Mutating a nanobody against a SnoaL-like domain-containing protein

The target is a SnoaL-like domain-containing protein: MVDREKAQTPEDLTRLFVERSNAGDARGVAELYEPDAVMAYPPGEVTVGRAAIEALWASVLAHRPRFTPEPPLPTLLSGDLALTSTPPSDGAGARAQVARRQPDGTWLRVLDQPEFRRP

The starting nanobody, numbered sequentially along its chain, is: QVQLQESGGGLVQAGGSLRLSCTTSGFTSSTLFNSWFRQAPGEEREFVGAIMSFGYSRDYADSVKGRFTISRDNAKNTFYLQMNSLKTEDTAVYYCARTELRSDFKTYDVWGQGTQVTVSS

Predicted starting complex, target first:
């Protein structure tokens, strides 16, 4: 088992997502999500659960995409929940994720909207 | 079946600008990459640039970096190549491509038929 860094802040989740995606590590990306997390991707569909998110991301990473960090909006924090988000940019819609603080103080994603699209 | 159609090609003087469009018919919503390639007579097809759906990064060939910009309008299933400061070396047939993700998580590429860009001195 690979010993992977855990997110100490909600913002660490975005950094680790980019790093692990660029490393081709679909399992490591999926480990940023709670077991029952929901990702609103592919568009018009949802992918439910860590195992399904891993399978989805393995397919994406097979094309060796290059992810770059995006400037985020300020994190909204309330208790054990955080909203991280990125503004619309360059013709793409905003992104948002809800993260939850775990009992050990680290953070995992619970909900992930990779792009809001105008109805 | 998904089909791509390029438009906006033509004849332009060196130093000028053109904007190419790539419009999708038969709409799918699950694109990983929107890409542009080009092919000059007697040359191999050359990568020009791409924009990813996830991560929103843009990647360009060194030969066009700083002069060409890819953008997209997801509501119209259209993406664009803005070409500025054109050089005679940019003369080629330009092709758009989409890398699509299916519901079974397999991917496939779709190509347009190409549009001619001719840059005169």
């Amino acid at each position: 088992m690979v010993d992977r860094e855990k997110a100490q802040t909600p913002e660490d989740l975005t950094r680790l997502f980019v790093e692990r995606s660029n490393a081709g590590d679909a399992r490591g990306v999926a480990e940023l999500y709670e077991p029952d997390a929901v990702m609103a991707y592919p568009p018009g569909e949802v992918t439910v659960g860590r195992a399904a998110i891993e399978a989805l991301w393995a397919s994406v990473l097979a094309h060796r995409p290059r992810f770059t960090p995006e400037p985020p909006l300020p994190t909204l924090l309330s208790g054990d929940l955080a909203l991280t988000s990125t503004p619309p940019s360059d013709g793409a819609g905003a992104r948002a994720q809800v993260a939850r603080r775990q009992p050990d103080g680290t953070w995992l994603r619970v909900l992930d909207q990779p792009e809001f699209r105008r109805p | 079946q998904v089909q791509l159609q390029e438009s906006g090609g033509g004849l332009v003087q060196a130093g000028g600008s053109l904007r190419l469009s790539c419009t999708t018919s038969g709409f799918t919503s699950s694109t990983l990459f929107n890409s542009w390639f080009r092919q000059a007579p007697g040359e191999e097809r050359e990568f020009v640039g791409a924009i990813m759906s996830f991560g929103y990064s843009r990647d360009y060939a060194d030969s066009v970096k700083g002069r060409f910009t890819i953008s997209r309008d997801n509501a119209k299933n259209t993406f664009y190549l803005q070409m500025n400061s054109l050089k005679t070396e940019d003369t080629a047939v330009y092709y758009c491509a989409r890398t699509e993700l299916r519901s079974d998580f397999k991917t496939y590429d779709v190509w347009g038929q190409g549009t001619q860009v001719t840059v005169s001195s």

All structures and binding effects described here are computed, and none has been measured.

The first mutant, L101N in CDR3, is predicted to diminish binding sharply. In the starting design, the binder's Leu101 rests against Pro42 of the target, while the mutant cannot be placed on the target with confidence. Asparagine is close to leucine in size but polar, so a likely cost is the loss of a nonpolar partner for the proline ring. Leu101 stays.

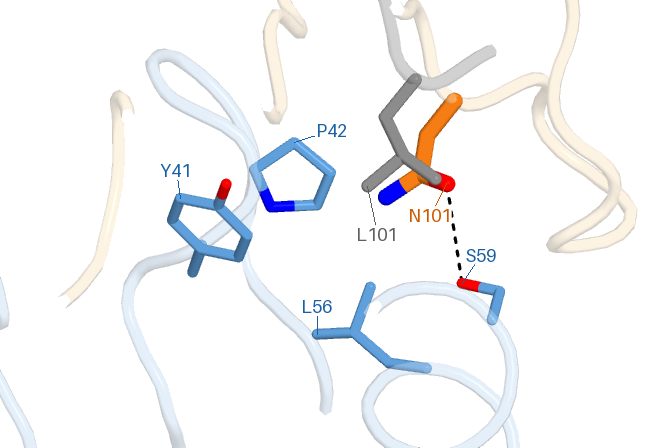
L101N beside target Tyr41, Pro42, Leu56 and Ser59, with the old side chain in gray, the new one in orange and the target's residues in blue. Only one of the repeated predictions is pictured each time, with dashes for its possible hydrogen bonds; the description keeps to bonds found in a majority of the models.

F54Q, in CDR2, is computed to be unfavorable. The binder's Phe54 sits among the target's Phe17, Tyr41, Trp57, Phe67 and Pro114, a largely aromatic pocket. The glutamine version yields no reliable binding geometry, but an amide is presumably a poor substitute for a ring in such greasy surroundings. The starting nanobody remains the best design so far.

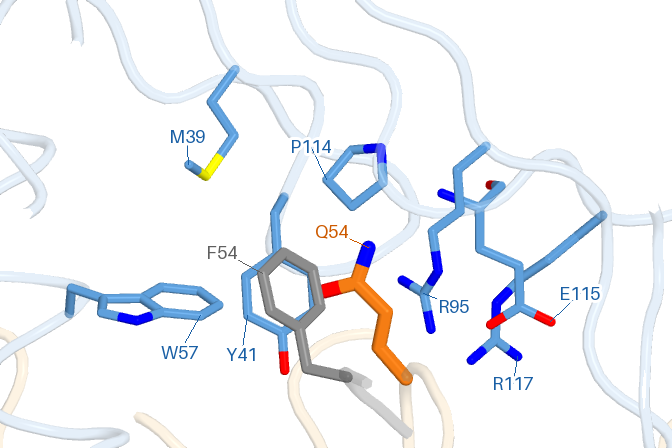
F54Q among target residues including Tyr41, Trp57, Arg95 and Pro114.

With T99G, in CDR3, predicted binding diminishes greatly. The binder's Thr99 only grazes target His63, and the mutant's placement is uncertain, so the contacts do not explain a loss this large. Threonine may help hold CDR3 in a shape that flexible glycine cannot maintain. The mutation is dropped.

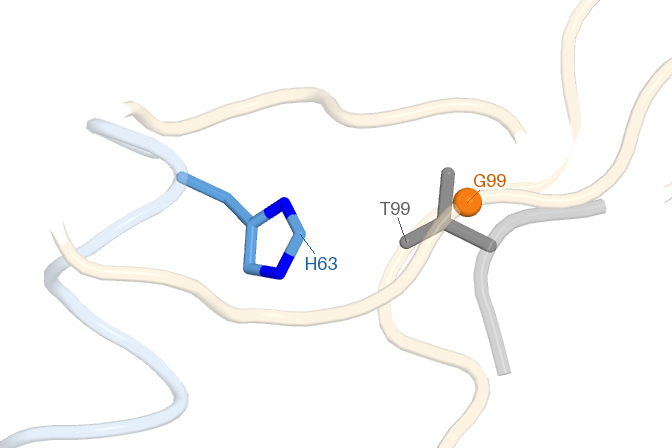
T99G near target His63, with the mutant laid onto the earlier design's pose.

G55F, in CDR2, is predicted to boost binding. The binder's Gly55 only brushes target Glu70 and Arg95, whereas the new ring reaches Trp57, Phe67 and Pro114 in the target's pocket. Its neighbor Phe54 gives up target Trp57 and Pro114 and picks up Pro43, Glu115 and Arg117, while the binder's Tyr56 leaves target Arg95. The gain plausibly comes from keeping a ring in the pocket while the loop covers more surface beside it. This becomes the best design so far.

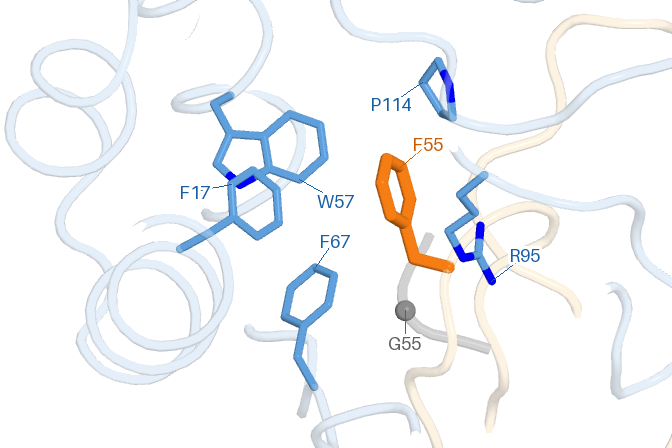
G55F with target Phe17, Trp57, Phe67, Arg95 and Pro114.

The double mutant F55Q/F105T is computed to be unfavorable. The binder's Gln55 still touches target Phe67 and hydrogen-bonds to Arg95, but it lets go of Trp57 and Pro114, and the binder's Phe54 slides back into the pocket. In CDR3, Thr105 keeps a backbone hydrogen bond to target Ser59 but loses phenylalanine's contact with Ala55 and Leu56 on the same helix. Undoing the new pocket arrangement is a reasonable suspect, although this mutant cannot separate the two mutations. Neither is kept.

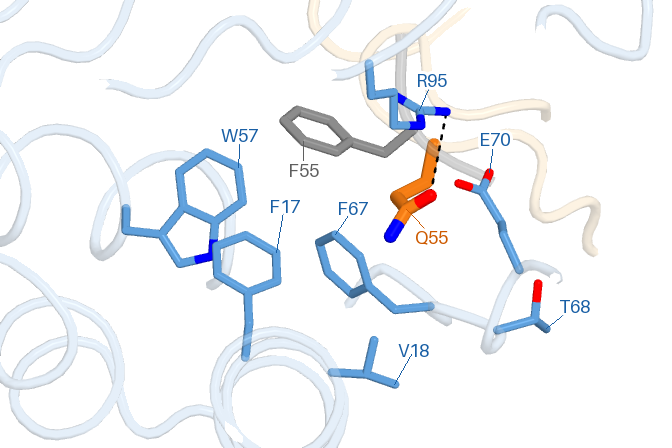
F55Q with target residues including Phe17, Trp57, Phe67 and Arg95.

Y56L, in CDR2, leaves predicted binding essentially unchanged. Like tyrosine, leucine lies against target Thr68, Glu70 and Asp90 and pairs its backbone with that of Thr68, and it adds a backbone hydrogen bond to Glu70. Nearby, the binder's Phe55 trades target Pro114 for Phe17 and Arg95, and its Arg58 loses a backbone hydrogen bond with target Arg66. Position 56 seems not to need an aromatic ring, but with no clear gain the mutation is not adopted.

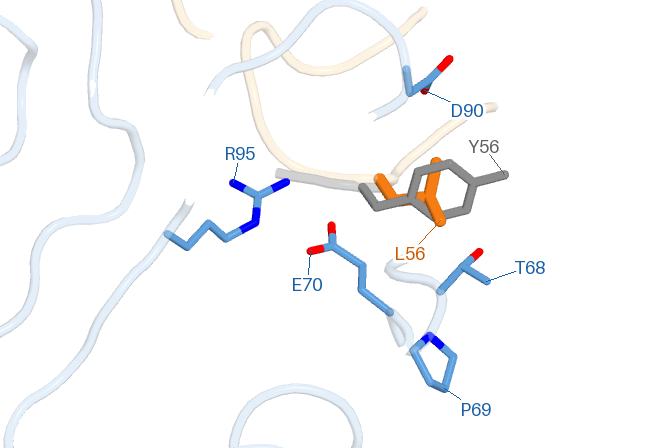
Y56L alongside target Thr68, Pro69, Glu70, Asp90 and Arg95.

F27S/Y56N is computed to be favorable. Position 27, in CDR1, makes no lasting contact with the target as either residue. The binder's Asn56 retains the backbone pairing with target Thr68 and the contact with Glu70, no longer leans on Thr68 or Asp90, and adds a side-chain hydrogen bond to the Thr68 backbone. Elsewhere, binder Ser30 gains a hydrogen bond to target Glu45, binder Phe55 reaches target Phe17, and framework Arg72 meets target Gly91. A small amide may suit this polar edge, but the credit belongs to the pair, and both mutations are carried forward.

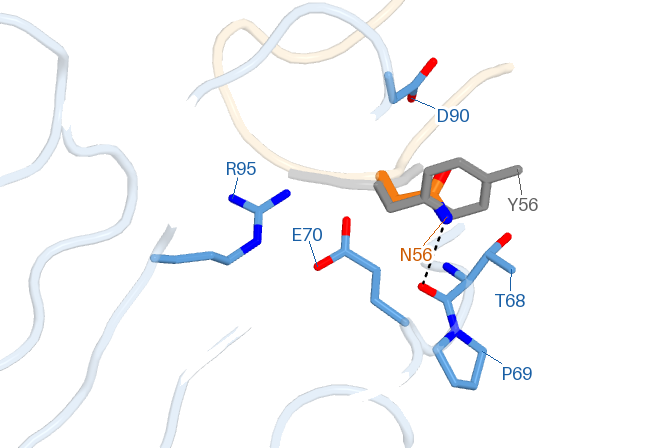
Y56N alongside target Thr68, Pro69, Glu70, Asp90 and Arg95.

S57T, in CDR2, is predicted to diminish binding. The hydroxyl of the binder's Ser57 hydrogen-bonds to the backbone of target Arg66. Threonine lies against target Pro65, Arg66 and Phe67 without making that bond, and the binder's Asn56 loses its backbone pairing with target Thr68. The extra methyl group probably upsets the close fit between the two chains, so serine stays.

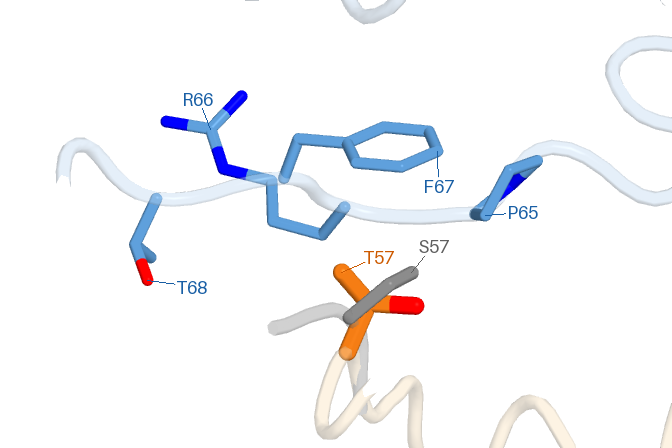
S57T next to target Pro65, Arg66, Phe67 and Thr68.

In CDR1, F33T is computed to be unfavorable. The binder's Phe33 covers target His63 and Pro65, while threonine keeps no stable contact, apparently being too short to reach. The binder's Leu32 picks up target His63 but loses Tyr41, which does not seem to make up for the missing ring. Phe33 is retained.

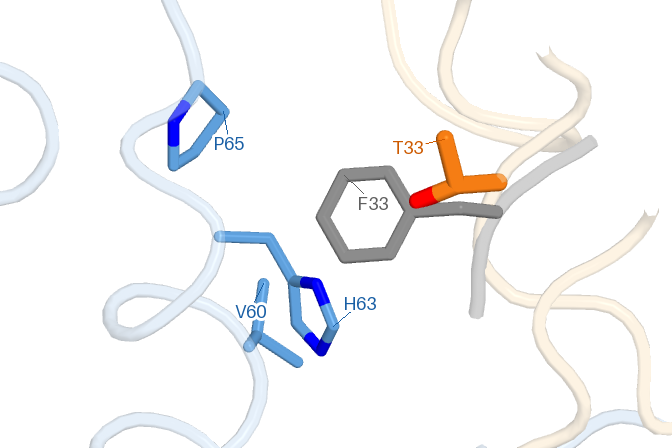
F33T facing target Val60, His63 and Pro65.

S53D, in CDR2, is computed to be roughly neutral. The binder's Ser53 only skims target Tyr41 and Pro43, and aspartate adds a salt bridge and a backbone hydrogen bond to target Arg117. However, the binder's Lys65 and Arg72 end up near target Arg66 and Arg117 respectively, pairing like charges, and its Ser30, Leu32 and Phe55 lose their contacts with target Glu45, Tyr41 and Phe17. The gains and losses may simply cancel, and the mutation is left out.

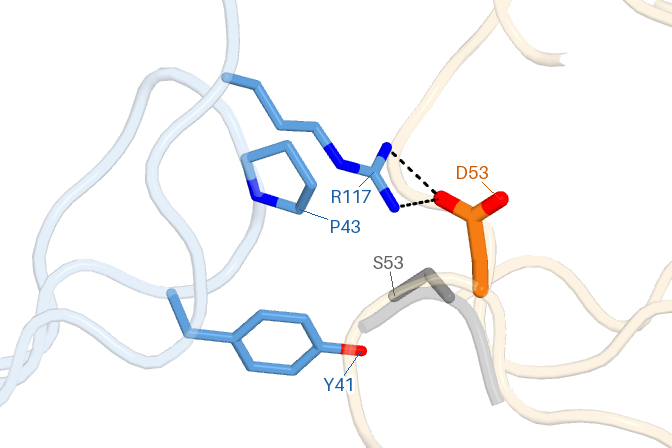
S53D with target Tyr41, Pro43 and Arg117.

S30G, in CDR1, is predicted to boost binding. Glycine keeps the backbone hydrogen bond with target Pro43 but gives up serine's contact with Pro42 and its hydrogen bond to Glu45. The binder's Ser29 steps in, bonding to both target Glu45 and the Pro43 backbone. Glycine's freedom may let the loop settle so that its neighbor does the job better. S30G joins the best design so far.

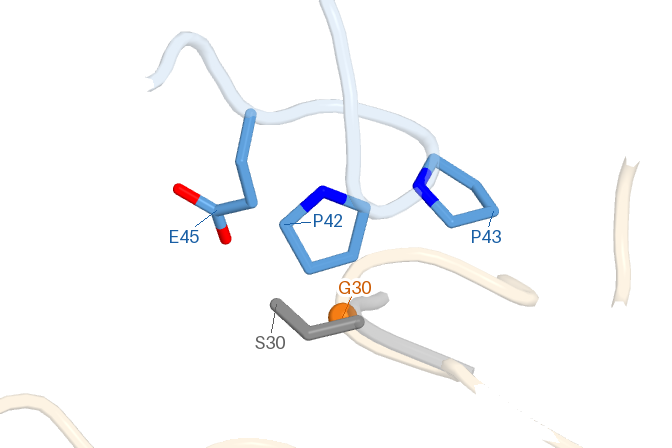
S30G beside target Pro42, Pro43 and Glu45.

For F105G, in CDR3, the computed effect is unfavorable. The backbone hydrogen bond to target Ser59 survives, but the contact with target Ala55 and Leu56 goes. Further off, binder Ser29 loses target Glu45 and binder Asn74 no longer rests on target Glu115, although binder Ser53 gains a backbone bond to target Tyr41. From this mutant alone, the cause could be either the missing ring or a looser loop. Phe105 stays.

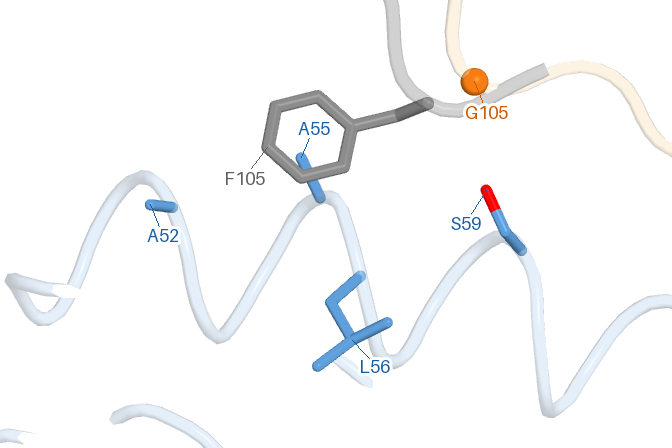
F105G opposite target Ala52, Ala55, Leu56 and Ser59.

F54V is computed to be favorable. Valine keeps the contacts with target Tyr41, Pro114 and Glu115 and the backbone hydrogen bond to Arg95, shedding only Pro43. The binder's Asn56 swaps its side-chain hydrogen bond to target Thr68 for simple contact, and its Asn74 loses a backbone bond to target Arg117. With the binder's Phe55 filling the pocket, position 54 lies at the rim, where a compact nonpolar residue probably fits more easily than a second ring. The mutation is carried forward.

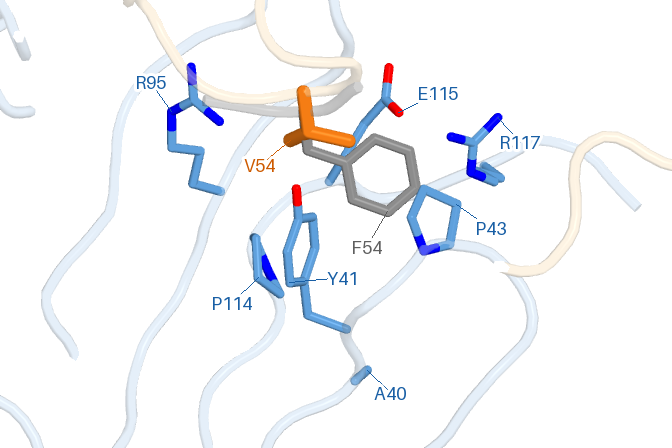
F54V among target residues including Tyr41, Pro43, Arg95, Pro114 and Glu115.

M52Y, in CDR2, is predicted to diminish binding severely. The binder's Met52 nestles among target Val60, Pro65 and Phe67. Tyrosine gains a hydrogen bond to the Val60 backbone but loses Phe67, and the binder's Phe33 comes away from target Val60 and Pro65. The rigid ring likely crowds a space that flexible methionine shares comfortably with Phe33. Methionine is kept.

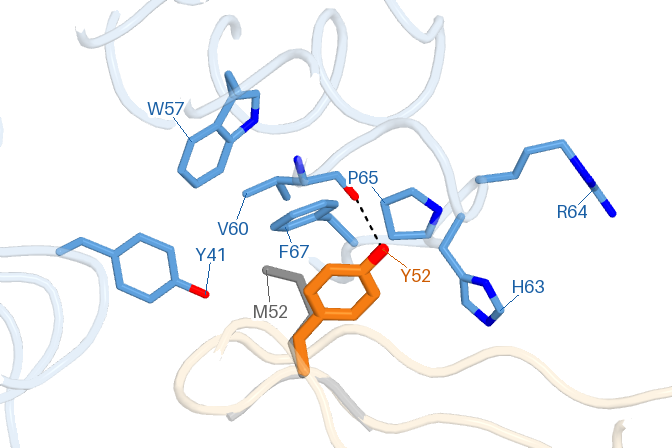
M52Y with target residues including Val60, His63, Pro65 and Phe67.

F105N makes little difference to predicted binding. Like glycine, asparagine keeps the backbone hydrogen bond to target Ser59 and loses Ala55 and Leu56, and here the binder's Phe33 also loses target Val60. Since the ring can go at no clear cost, the glycine penalty more likely reflects backbone flexibility, and F55Q looks the likelier problem in F55Q/F105T, though threonine is never tested alone. The best design so far is unchanged.

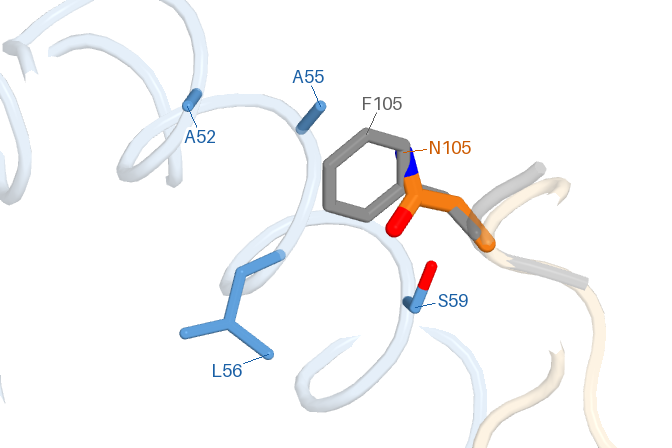
F105N opposite target Ala52, Ala55, Leu56 and Ser59.

V54F/F55G, which restores the starting residues at both positions, is computed to be strongly unfavorable. The binder's Phe54 returns to the pocket, touching target Tyr41, Trp57, Phe67, Arg95 and Pro114, while Gly55 hardly reaches target Asp90 and Arg95. Neither position now covers target Phe17 or Glu115, and the binder's Asn56 exchanges its backbone pairing and close contact with target Thr68 for a side-chain hydrogen bond. This suggests that it matters which position supplies the ring. Val54 and Phe55 remain.

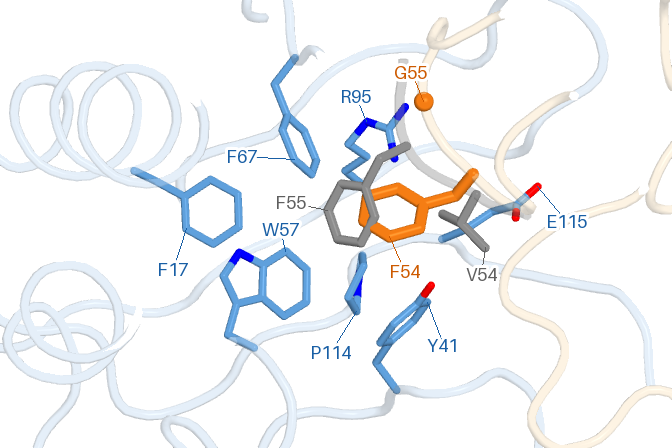
V54F/F55G with target residues including Phe17, Tyr41, Trp57, Phe67 and Pro114.

V54E is predicted to diminish binding by a wide margin. Glutamate forms a salt bridge with target Arg117 and touches Pro43, but loses Pro114. Although the binder's Leu32, Met52 and Ser53 gain contacts, its Arg72 loses a salt bridge and a hydrogen bond with target Asp90, and its Asn56 no longer rests on target Thr68. Placing a charge on a partly nonpolar rim, next to the target's own Glu115, probably costs more than the new ion pair returns. Valine is retained.

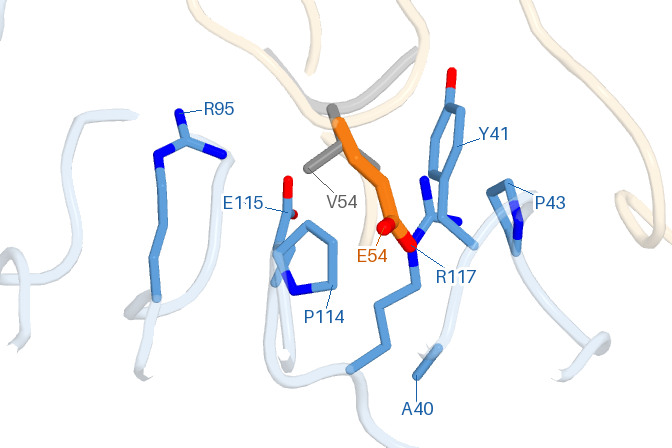
V54E among target residues including Tyr41, Pro43, Pro114, Glu115 and Arg117.

The best design overall is F27S/S30G/F54V/G55F/Y56N, which has a confidently modelled interface and is predicted to bind far better than the start: QVQLQESGGGLVQAGGSLRLSCTTSGSTSGTLFNSWFRQAPGEEREFVGAIMSVFNSRDYADSVKGRFTISRDNAKNTFYLQMNSLKTEDTAVYYCARTELRSDFKTYDVWGQGTQVTVSS

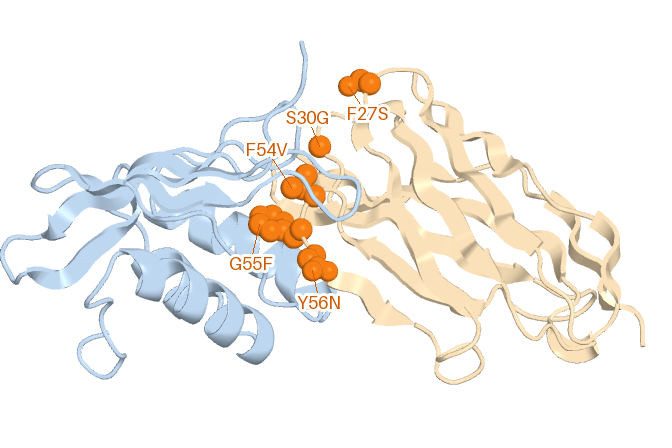
The whole final complex, with the target in pale blue, the binder in pale orange and the side chains that differ from the start as orange spheres.

Against this target, the predictions favor an interface centered on CDR2. They call for a phenylalanine at binder position 55 to fill the pocket formed by target Phe17, Tyr41, Trp57, Phe67 and Pro114, a compact nonpolar residue at 54, and flexible methionine at 52. Along the target's Arg66 to Thr68 stretch, they favor preserving hydrogen bonds to the backbone, with serine at binder position 57 and more latitude at 56, where asparagine serves well.

Around that core, the predictions favor keeping the binder's Phe33 and Leu101 large and nonpolar, with glycine at 30 and threonine at 99. In the final model, binder Leu32 adds nonpolar contact, while binder Arg58 and Arg72 pair with target Asp90. Binder position 105 bonds through its backbone and accepts phenylalanine or asparagine. The changes to avoid in the binder are polar or charged residues at 54 and 101, loss of the ring at 33 or 55, extra bulk at 52 or 57, and glycine at 99 or 105. An added salt bridge to target Arg117 brings no predicted gain when existing contacts are lost along the way.